# Editing a nanobody against ureidoglycolate hydrolase

The target is ureidoglycolate hydrolase from a marine metagenome.

Target sequence, possibly a single domain of the protein: MSIFSAKKRKFPMNIKMMEKHPLGSQAFVPMSETKFFVFVAPKGKKPNTKKIESFIVPKQTGINYKPGIWHFPLISTKNMNFLVIDRKGIGNNLVIHNFKNEKISLKYK

Starting nanobody, numbered sequentially like the target and not by an antibody scheme: EVQLVESGGGLVQAGGSLRLSCVASGIIISRSILAWYRQPPGNERDWVATIFLDNTFQADSVKGRFTVSRDNAKNTLYLQMNSLEPEDTATYYCWDYFNRIWGQGTLVTVSS

The two are predicted to dock like this:
């Protein structure tokens, strides 16, 4: 278990990467009474940027990424910490896809 | 039917110690993620400490002074507060992430 510290961000924001954890699910439990934002794409060798989905997660609500779901690191409009609950085990459980010559912008409705 | 009840708050001098209890009824807390939050007068509610299984985490402002623990047989969450400072004055709440329930709160006042 570890702590993830999210810095506050403004929308829209450009991103250059997405990540996945192929070997086990990963849960994030907020340590602030603050909503946060989730951006995901379906499983695959590369994130399909045309299928990025966004969610607003209300305060005091955790999330769990199923294995292999592409996501951007959690962000909020305030600095906040998360308890990270993930597998312990052997093997690389972090896969990063870096976008080249693409302009990917995250925004909310 | 389902509730968390905090107790053990009160008035204490700076440098003192206090142990808060949060007794759960109608739910079993042993496998849950449990936290203490506090709300200083006129301010937002802030995270204090979290316990899950045998792992504990504390906010930087209380690290080394506060200890969160759990007694599964008594279905009770504890917060041991040492070296109390006036800035620790707040209403303290327990929170159960899985059952999504707050306690009523217990007031801690630390005098200088």
């Amino acid at each position: 278990m570890s702590i993830f510290s999210a810095k506050k961000r403004k929308f829209p924001m450009n991103i250059k990467m997405m990540e996945k954890h192929p070997l086990g699910s990963q849960a994030f439990v907020p340590m602030s009474e603050t909503k946060f934002f989730v951006f995901v794409a379906p499983k695959g060798k590369k994130p399909n940027t045309k299928k990025i989905e966004s969610f607003i997660v209300p305060k005091q609500t955790g999330i769990n990424y199923k294995p292999g779901i592409w996501h951007f690191p959690l962000i909020s409009t305030k600095n906040m910490n998360f308890l990270v609950i993930d597998r312990k085990g052997i093997g690389n459980n972090l896969v990063i896809h870096n976008f080249k010559n693409e302009k990917i912008s995250l925004k909310y409705k | 039917e389902v509730q968390l009840v905090e107790s053990g708050g009160g008035l204490v001098q700076a440098g003192g110690s206090l142990r808060l209890s949060c007794v759960a009824s109608g739910i079993i807390i042993s496998r849950s993620i449990l936290a203490w939050y506090r709300q200083p007068p006129g301010n937002e509610r802030d995270w204090v400490a979290t316990i899950f299984l045998d792992n504990t985490f504390q906010a930087d402002s209380v690290k080394g002074r506060f200890t969160v623990s759990r007694d599964n047989a008594k279905n009770t969450l504890y917060l041991q507060m040492n070296s109390l400072e006036p800035e620790d004055t707040a209403t303290y709440y327990c929170w159960d992430y899985f059952n999504r329930i707050w306690g009523q709160g217990t007031l801690v006042t630390v005098s200088s």

None of these binders has been made or tested, so every structure and every effect on binding is a prediction.

## 1. F52Y

In the binder's CDR2, F52 lies against the target's M1 and I85. The edit F52Y adds a hydroxyl to the tip of its ring.

The modelled interaction gets much weaker, and the starting design remains the running best. The variant has no reliable predicted placement on the target, so its contacts cannot be read. Methionine and isoleucine have nonpolar side chains, and a polar group may be costly to bury against them.

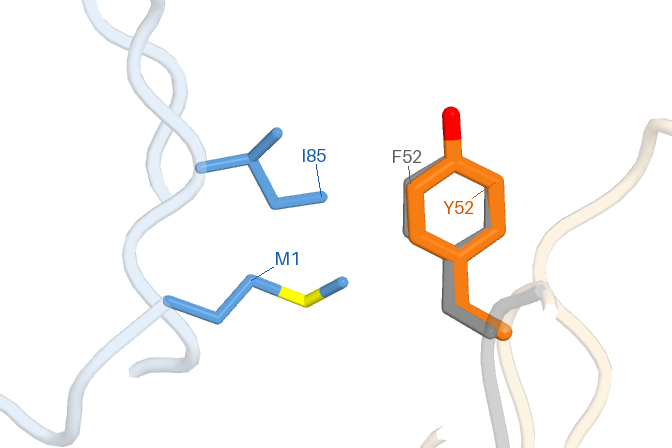
F52Y beside the target's M1 and I85, with the old side chain in gray, the new one in orange and target residues in blue. Throughout, dashed lines are the polar contacts of just the one model drawn; some don't hold up in repeat predictions, and the text doesn't count them.

## 2. W95T

W95, in CDR3, rests against Q60 in a target loop. W95T exchanges its broad indole ring for a small, branched, polar side chain.

The result is a far weaker modelled interaction, and W95 stays. The prediction settles on no dependable binding position. Threonine is probably too short to cover Q60, and the lost bulk may also have supported CDR3.

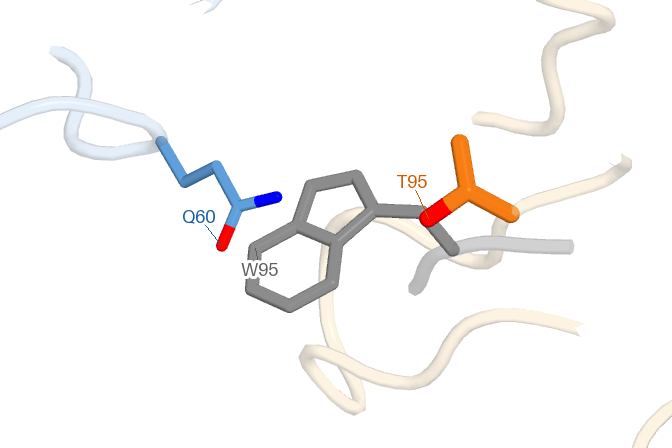
W95T with the target's Q60.

## 3. F98G

F98 also belongs to CDR3 but makes no lasting contact with the target. F98G removes its side chain altogether.

The modelled interaction weakens sharply, so the edit is dropped. How this variant sits on the target is uncertain. The contacts of F98 offer no explanation, which makes it unsafe to conclude that the ring itself is needed.

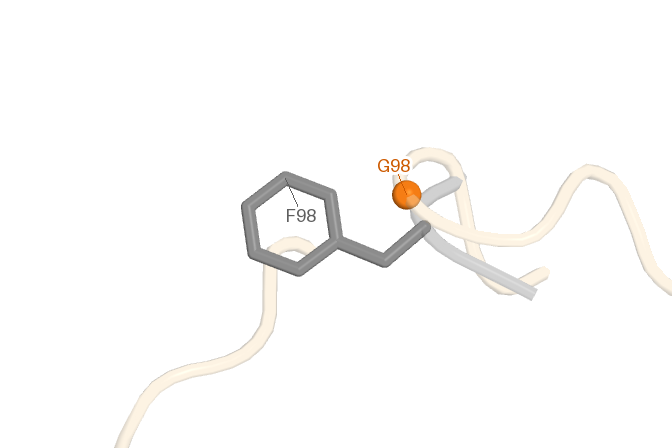
F98G, with no target residue near enough to be drawn.

## 4. F52H

F52H replaces the CDR2 phenyl ring that touches the target's M1 and I85 with a smaller, nitrogen-containing ring.

Here the modelled interaction is much weaker, and the starting design is still the running best. No trustworthy arrangement of the complex emerges. Histidine and tyrosine both keep an aromatic ring while adding polarity, which suggests that this patch prefers a wholly nonpolar partner.

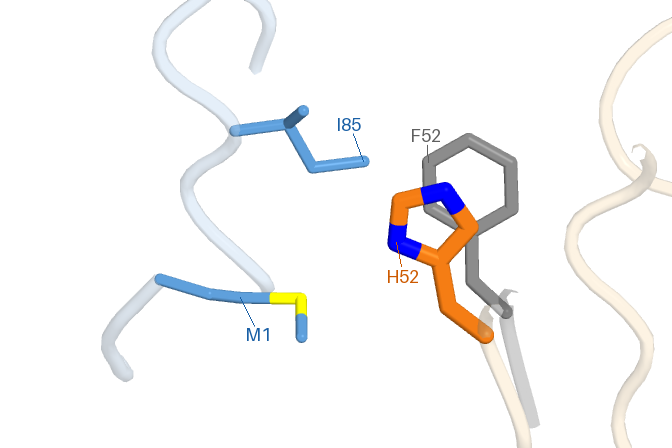
F52H with the target's M1 and I85.

## 5. F57W

F57, in CDR2, sits against the target's I3, M31 and L83. F57W enlarges its ring system.

The modelled interaction gets weaker, and the edit is set aside. W57 touches the same hydrophobic residues, while the binder's framework residue W102 loses contact with the target's E33. The larger ring gains no new partner and may nudge the nanobody into a poorer fit.

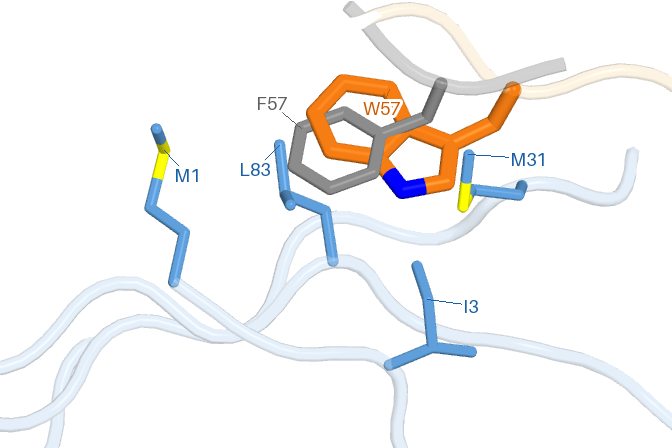
F57W with the target's M1, I3, M31 and L83.

## 6. T50V

T50, in CDR2, only grazes the target's M31 and L83. T50V keeps its branched shape but swaps the hydroxyl for a methyl group.

The modelled interaction gets much stronger, and this variant becomes the running best. V50 settles against the target's M31. The binder's Y37 gains a hydrogen bond to the backbone of M31, while the binder's F57 gives up its contact with that residue. Since size hardly changes, the likely benefit is the removal of a polar group from a greasy environment, allowing a closer fit around the methionine.

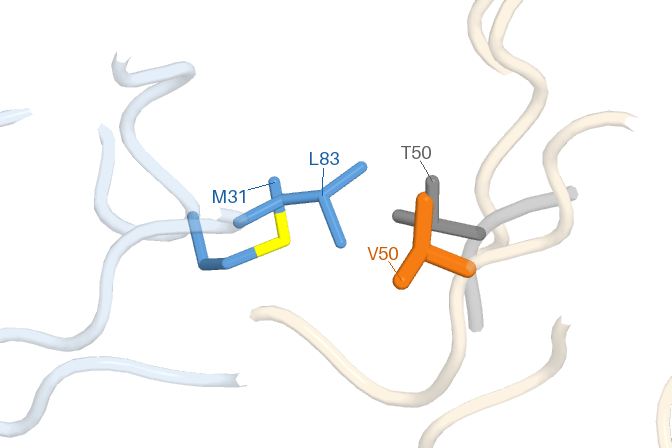
T50V with the target's M31 and L83.

## 7. N55S

N55, in CDR2, touches the target's M1. N55S shortens the side chain while keeping it polar.

The modelled interaction is essentially unchanged, so the running best keeps N55. Serine also reaches M1, suggesting that this contact does not depend on the asparagine amide.

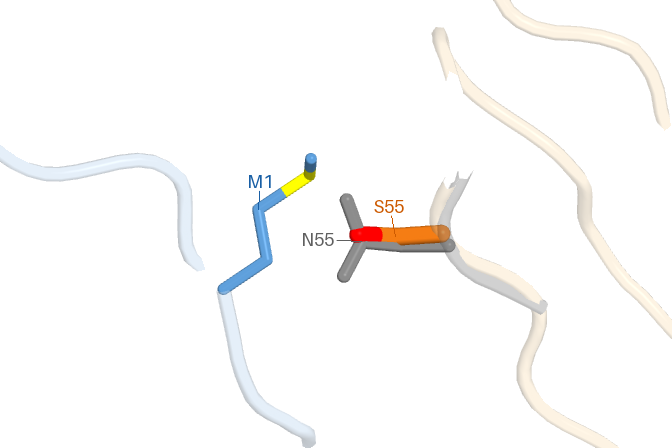
N55S with the target's M1.

## 8. F57L

In the running best, F57 lies against the target's M1, S2, I3 and L83. F57L substitutes a smaller side chain that is hydrophobic but not aromatic.

A weaker modelled interaction follows, and F57 is retained. L57 holds on to M1, S2 and I3 but no longer reaches L83. The binder's V50 now touches L83, and its I33 touches the target's I85, without making up the difference. Hydrophobicity alone seems insufficient here, and the reach and flat shape of phenylalanine probably matter too.

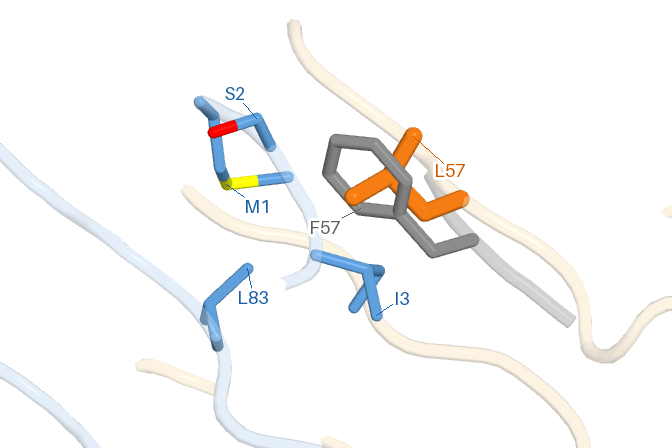
F57L with the target's M1, S2, I3 and L83.

## 9. I28T

I28, in CDR1, has no persistent contact with the target. I28T makes the position smaller and more polar.

The modelled interaction stays about the same, and the edit is not carried forward. T28 also remains clear of the target, which probably explains why the added polarity matters so little.

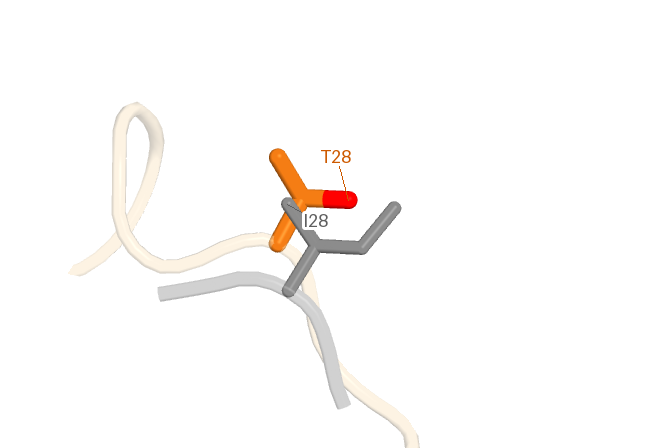
I28T, with no target residue within drawing range.

## 10. F98G

F98G is now made in the running best, which carries V50. The CDR3 phenylalanine it removes still has no regular partner on the target.

This time the modelled interaction holds level, and the running best is unchanged. G98 makes no lasting contact either. The same edit was very damaging in the starting design, so the firmer interface with V50 may tolerate a more flexible loop, although the contacts cannot establish this. An edit's effect can depend on the sequence around it.

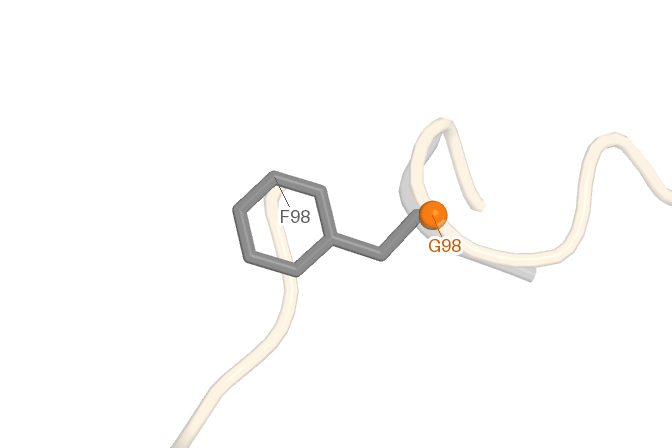
F98G, with no target residue close enough to show.

## 11. I33L

The binder's I33, in CDR1, lightly brushes the target's strand residues V29, L83 and I85. I33L moves the branch point of the side chain without changing its size.

There is no appreciable change in the modelled interaction, so I33 stays. L33 makes fuller contact with V29 and L83, yet this brings no clear benefit. Either aliphatic shape appears adequate for this nonpolar surface.

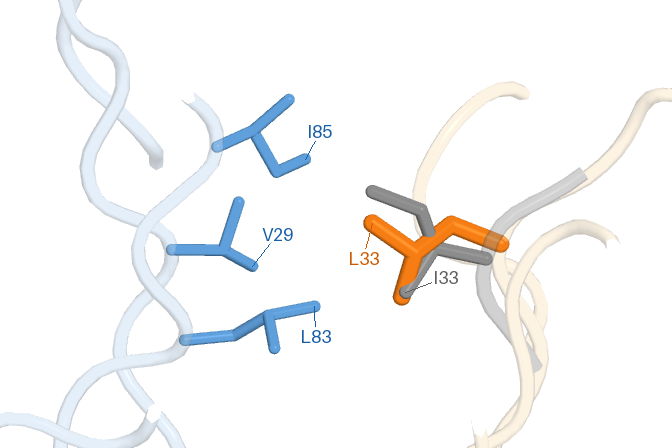
I33L with the target's V29, L83 and I85.

## 12. Y97W

Y97, in CDR3, leans on the target's V29. Y97W replaces its phenol ring with a larger indole.

The modelled interaction gets stronger, making this variant, with both V50 and W97, the running best. W97 keeps V29 and extends over the target's P30 and its loop residues Q60, T61 and G62. The broad, flat ring probably helps by bridging strand and loop. Unlike the tryptophan at position 57, this one finds additional surface to cover.

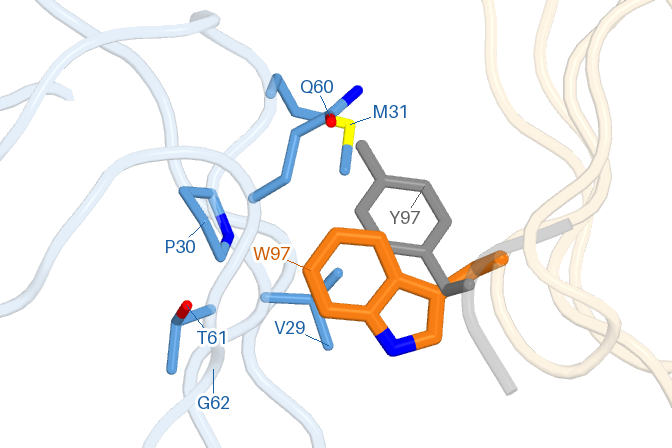
Y97W with the target's V29, P30, M31, Q60, T61 and G62.

## 13. R100S

R100, in CDR3, forms a hydrogen bond with the backbone of the target's Q60. R100S replaces the long, charged side chain with a short, neutral one.

This weakens the modelled interaction, and R100 is kept. S100 has no sustained contact with the target. Elsewhere, the binder's R45 gains close contact with the target's E33, and the binder's I33 slips off the target's V29. Serine can form hydrogen bonds, but it probably lacks the length to reach this loop.

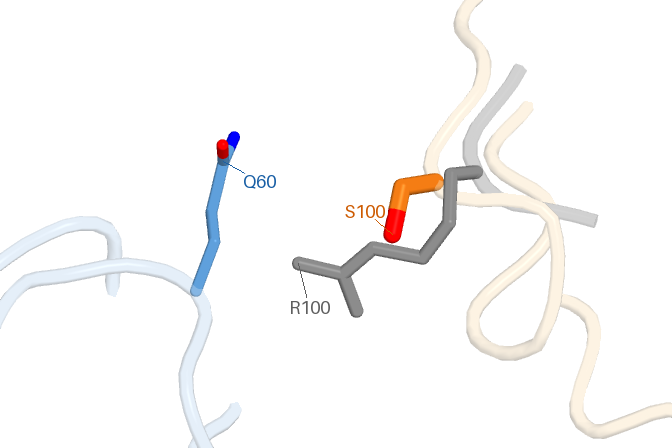
R100S with the target's Q60.

## 14. F57V

F57V puts a short, branched side chain in place of the CDR2 ring spanning the target's M1, S2, I3 and L83.

The modelled interaction becomes far weaker, and the running best stands. V57 retains only M1 and I3, although the binder's V50 picks up L83. The losses also spread: the binder's R45 loses its salt bridge to the target's E33, its W47 leaves the target's N81, and its W95 leaves the target's Q60. These changes suggest that the ring at 57 helps seat the whole nanobody.

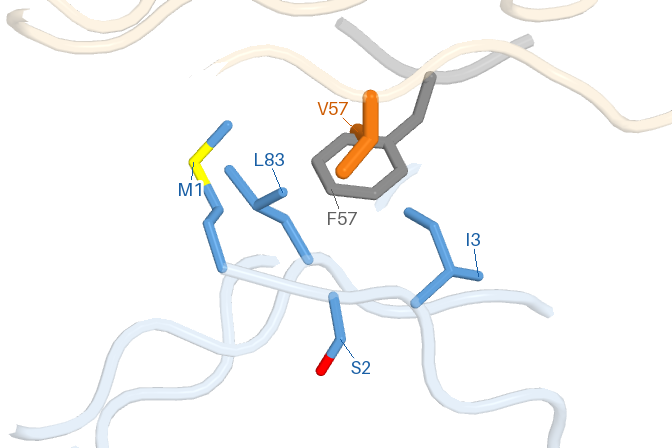
F57V with the target's M1, S2, I3 and L83.

## 15. F57N

F57N offers a small polar amide to the target's M1, S2, I3 and L83, where the phenyl ring normally lies.

The modelled interaction is weaker, so the edit is not adopted. N57 touches only I3, and the binder's V50 again picks up L83. Reduced coverage is the likely cost. Asparagine is nevertheless less damaging than hydrophobic valine, so polarity alone cannot explain the results here, and shape probably contributes.

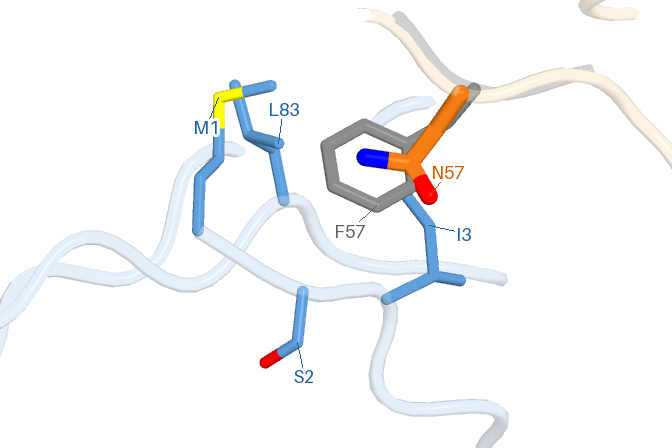
F57N with the target's M1, S2, I3 and L83.

## 16. I33F

In the running best, the binder's I33 rests against the target's V29 and L83. I33F introduces a bulkier, rigid ring at this CDR1 position.

The modelled interaction gets much weaker, and I33 is retained. F33 touches the same residues, but the binder's framework contacts rearrange. Y37 gains a hydrogen bond to the target's Q60, W102 also meets Q60, and R45 moves against the target's E33. Meanwhile Y37 loses its packing with the target's M31, and W47 loses the target's I3 and N81. Since leucine was tolerated, the likely problem is excess bulk that shifts the nanobody.

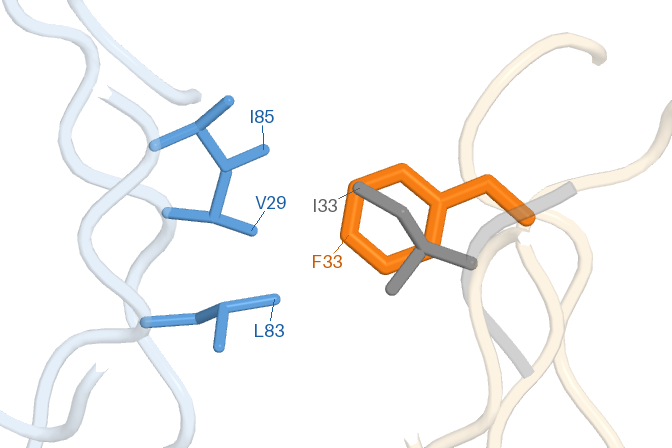
I33F with the target's V29, L83 and I85.

## What the target wants from a binder

The best design overall carries T50V and Y97W. Its modelled interaction is much stronger than that of the starting design, and its interface is predicted with confidence.

Final sequence: EVQLVESGGGLVQAGGSLRLSCVASGIIISRSILAWYRQPPGNERDWVAVIFLDNTFQADSVKGRFTVSRDNAKNTLYLQMNSLEPEDTATYYCWDWFNRIWGQGTLVTVSS

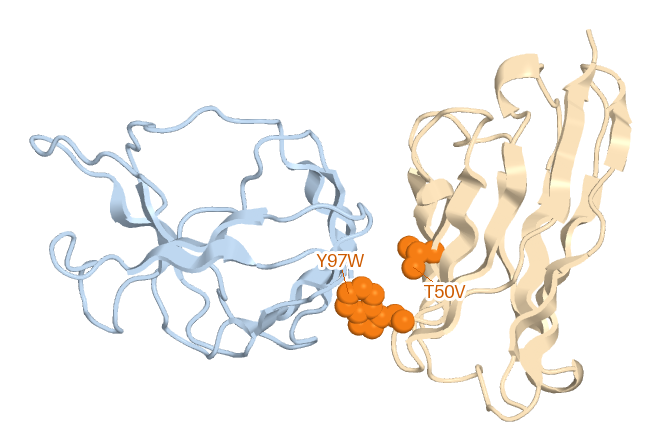
The whole final complex, with the target in pale blue, the binder in pale orange and the side chains that differ from the start as orange spheres.

The predictions favor nonpolar side chains of well-matched size over the target's hydrophobic surface. In CDR2, that means valine at 50 against M31, phenylalanine at 52 against M1 and I85, and phenylalanine at 57 across M1, S2, I3 and L83. In CDR1, isoleucine or leucine at 33 suits the target's V29 and L83.

Around the target's Q60 loop, they favor broad rings and long reach from CDR3: tryptophan at 95 and 97, and arginine at 100 for its hydrogen bond to the target backbone. The binder's framework completes the predicted interface, though these residues were never edited. Y37 hydrogen-bonds to the backbone of the target's M31, W47 covers I3, M31 and N81, and R45 forms a salt bridge with the target's E33, which W102 also touches.

Binder positions 28 and 55 tolerate the small polar replacements tried, while glycine at 98 is tolerated only in the design carrying V50. The predictions argue against polar groups at 50 and 52, short side chains at 95 and 100, a phenyl ring at 33, and either shrinking or enlarging the phenylalanine at 57.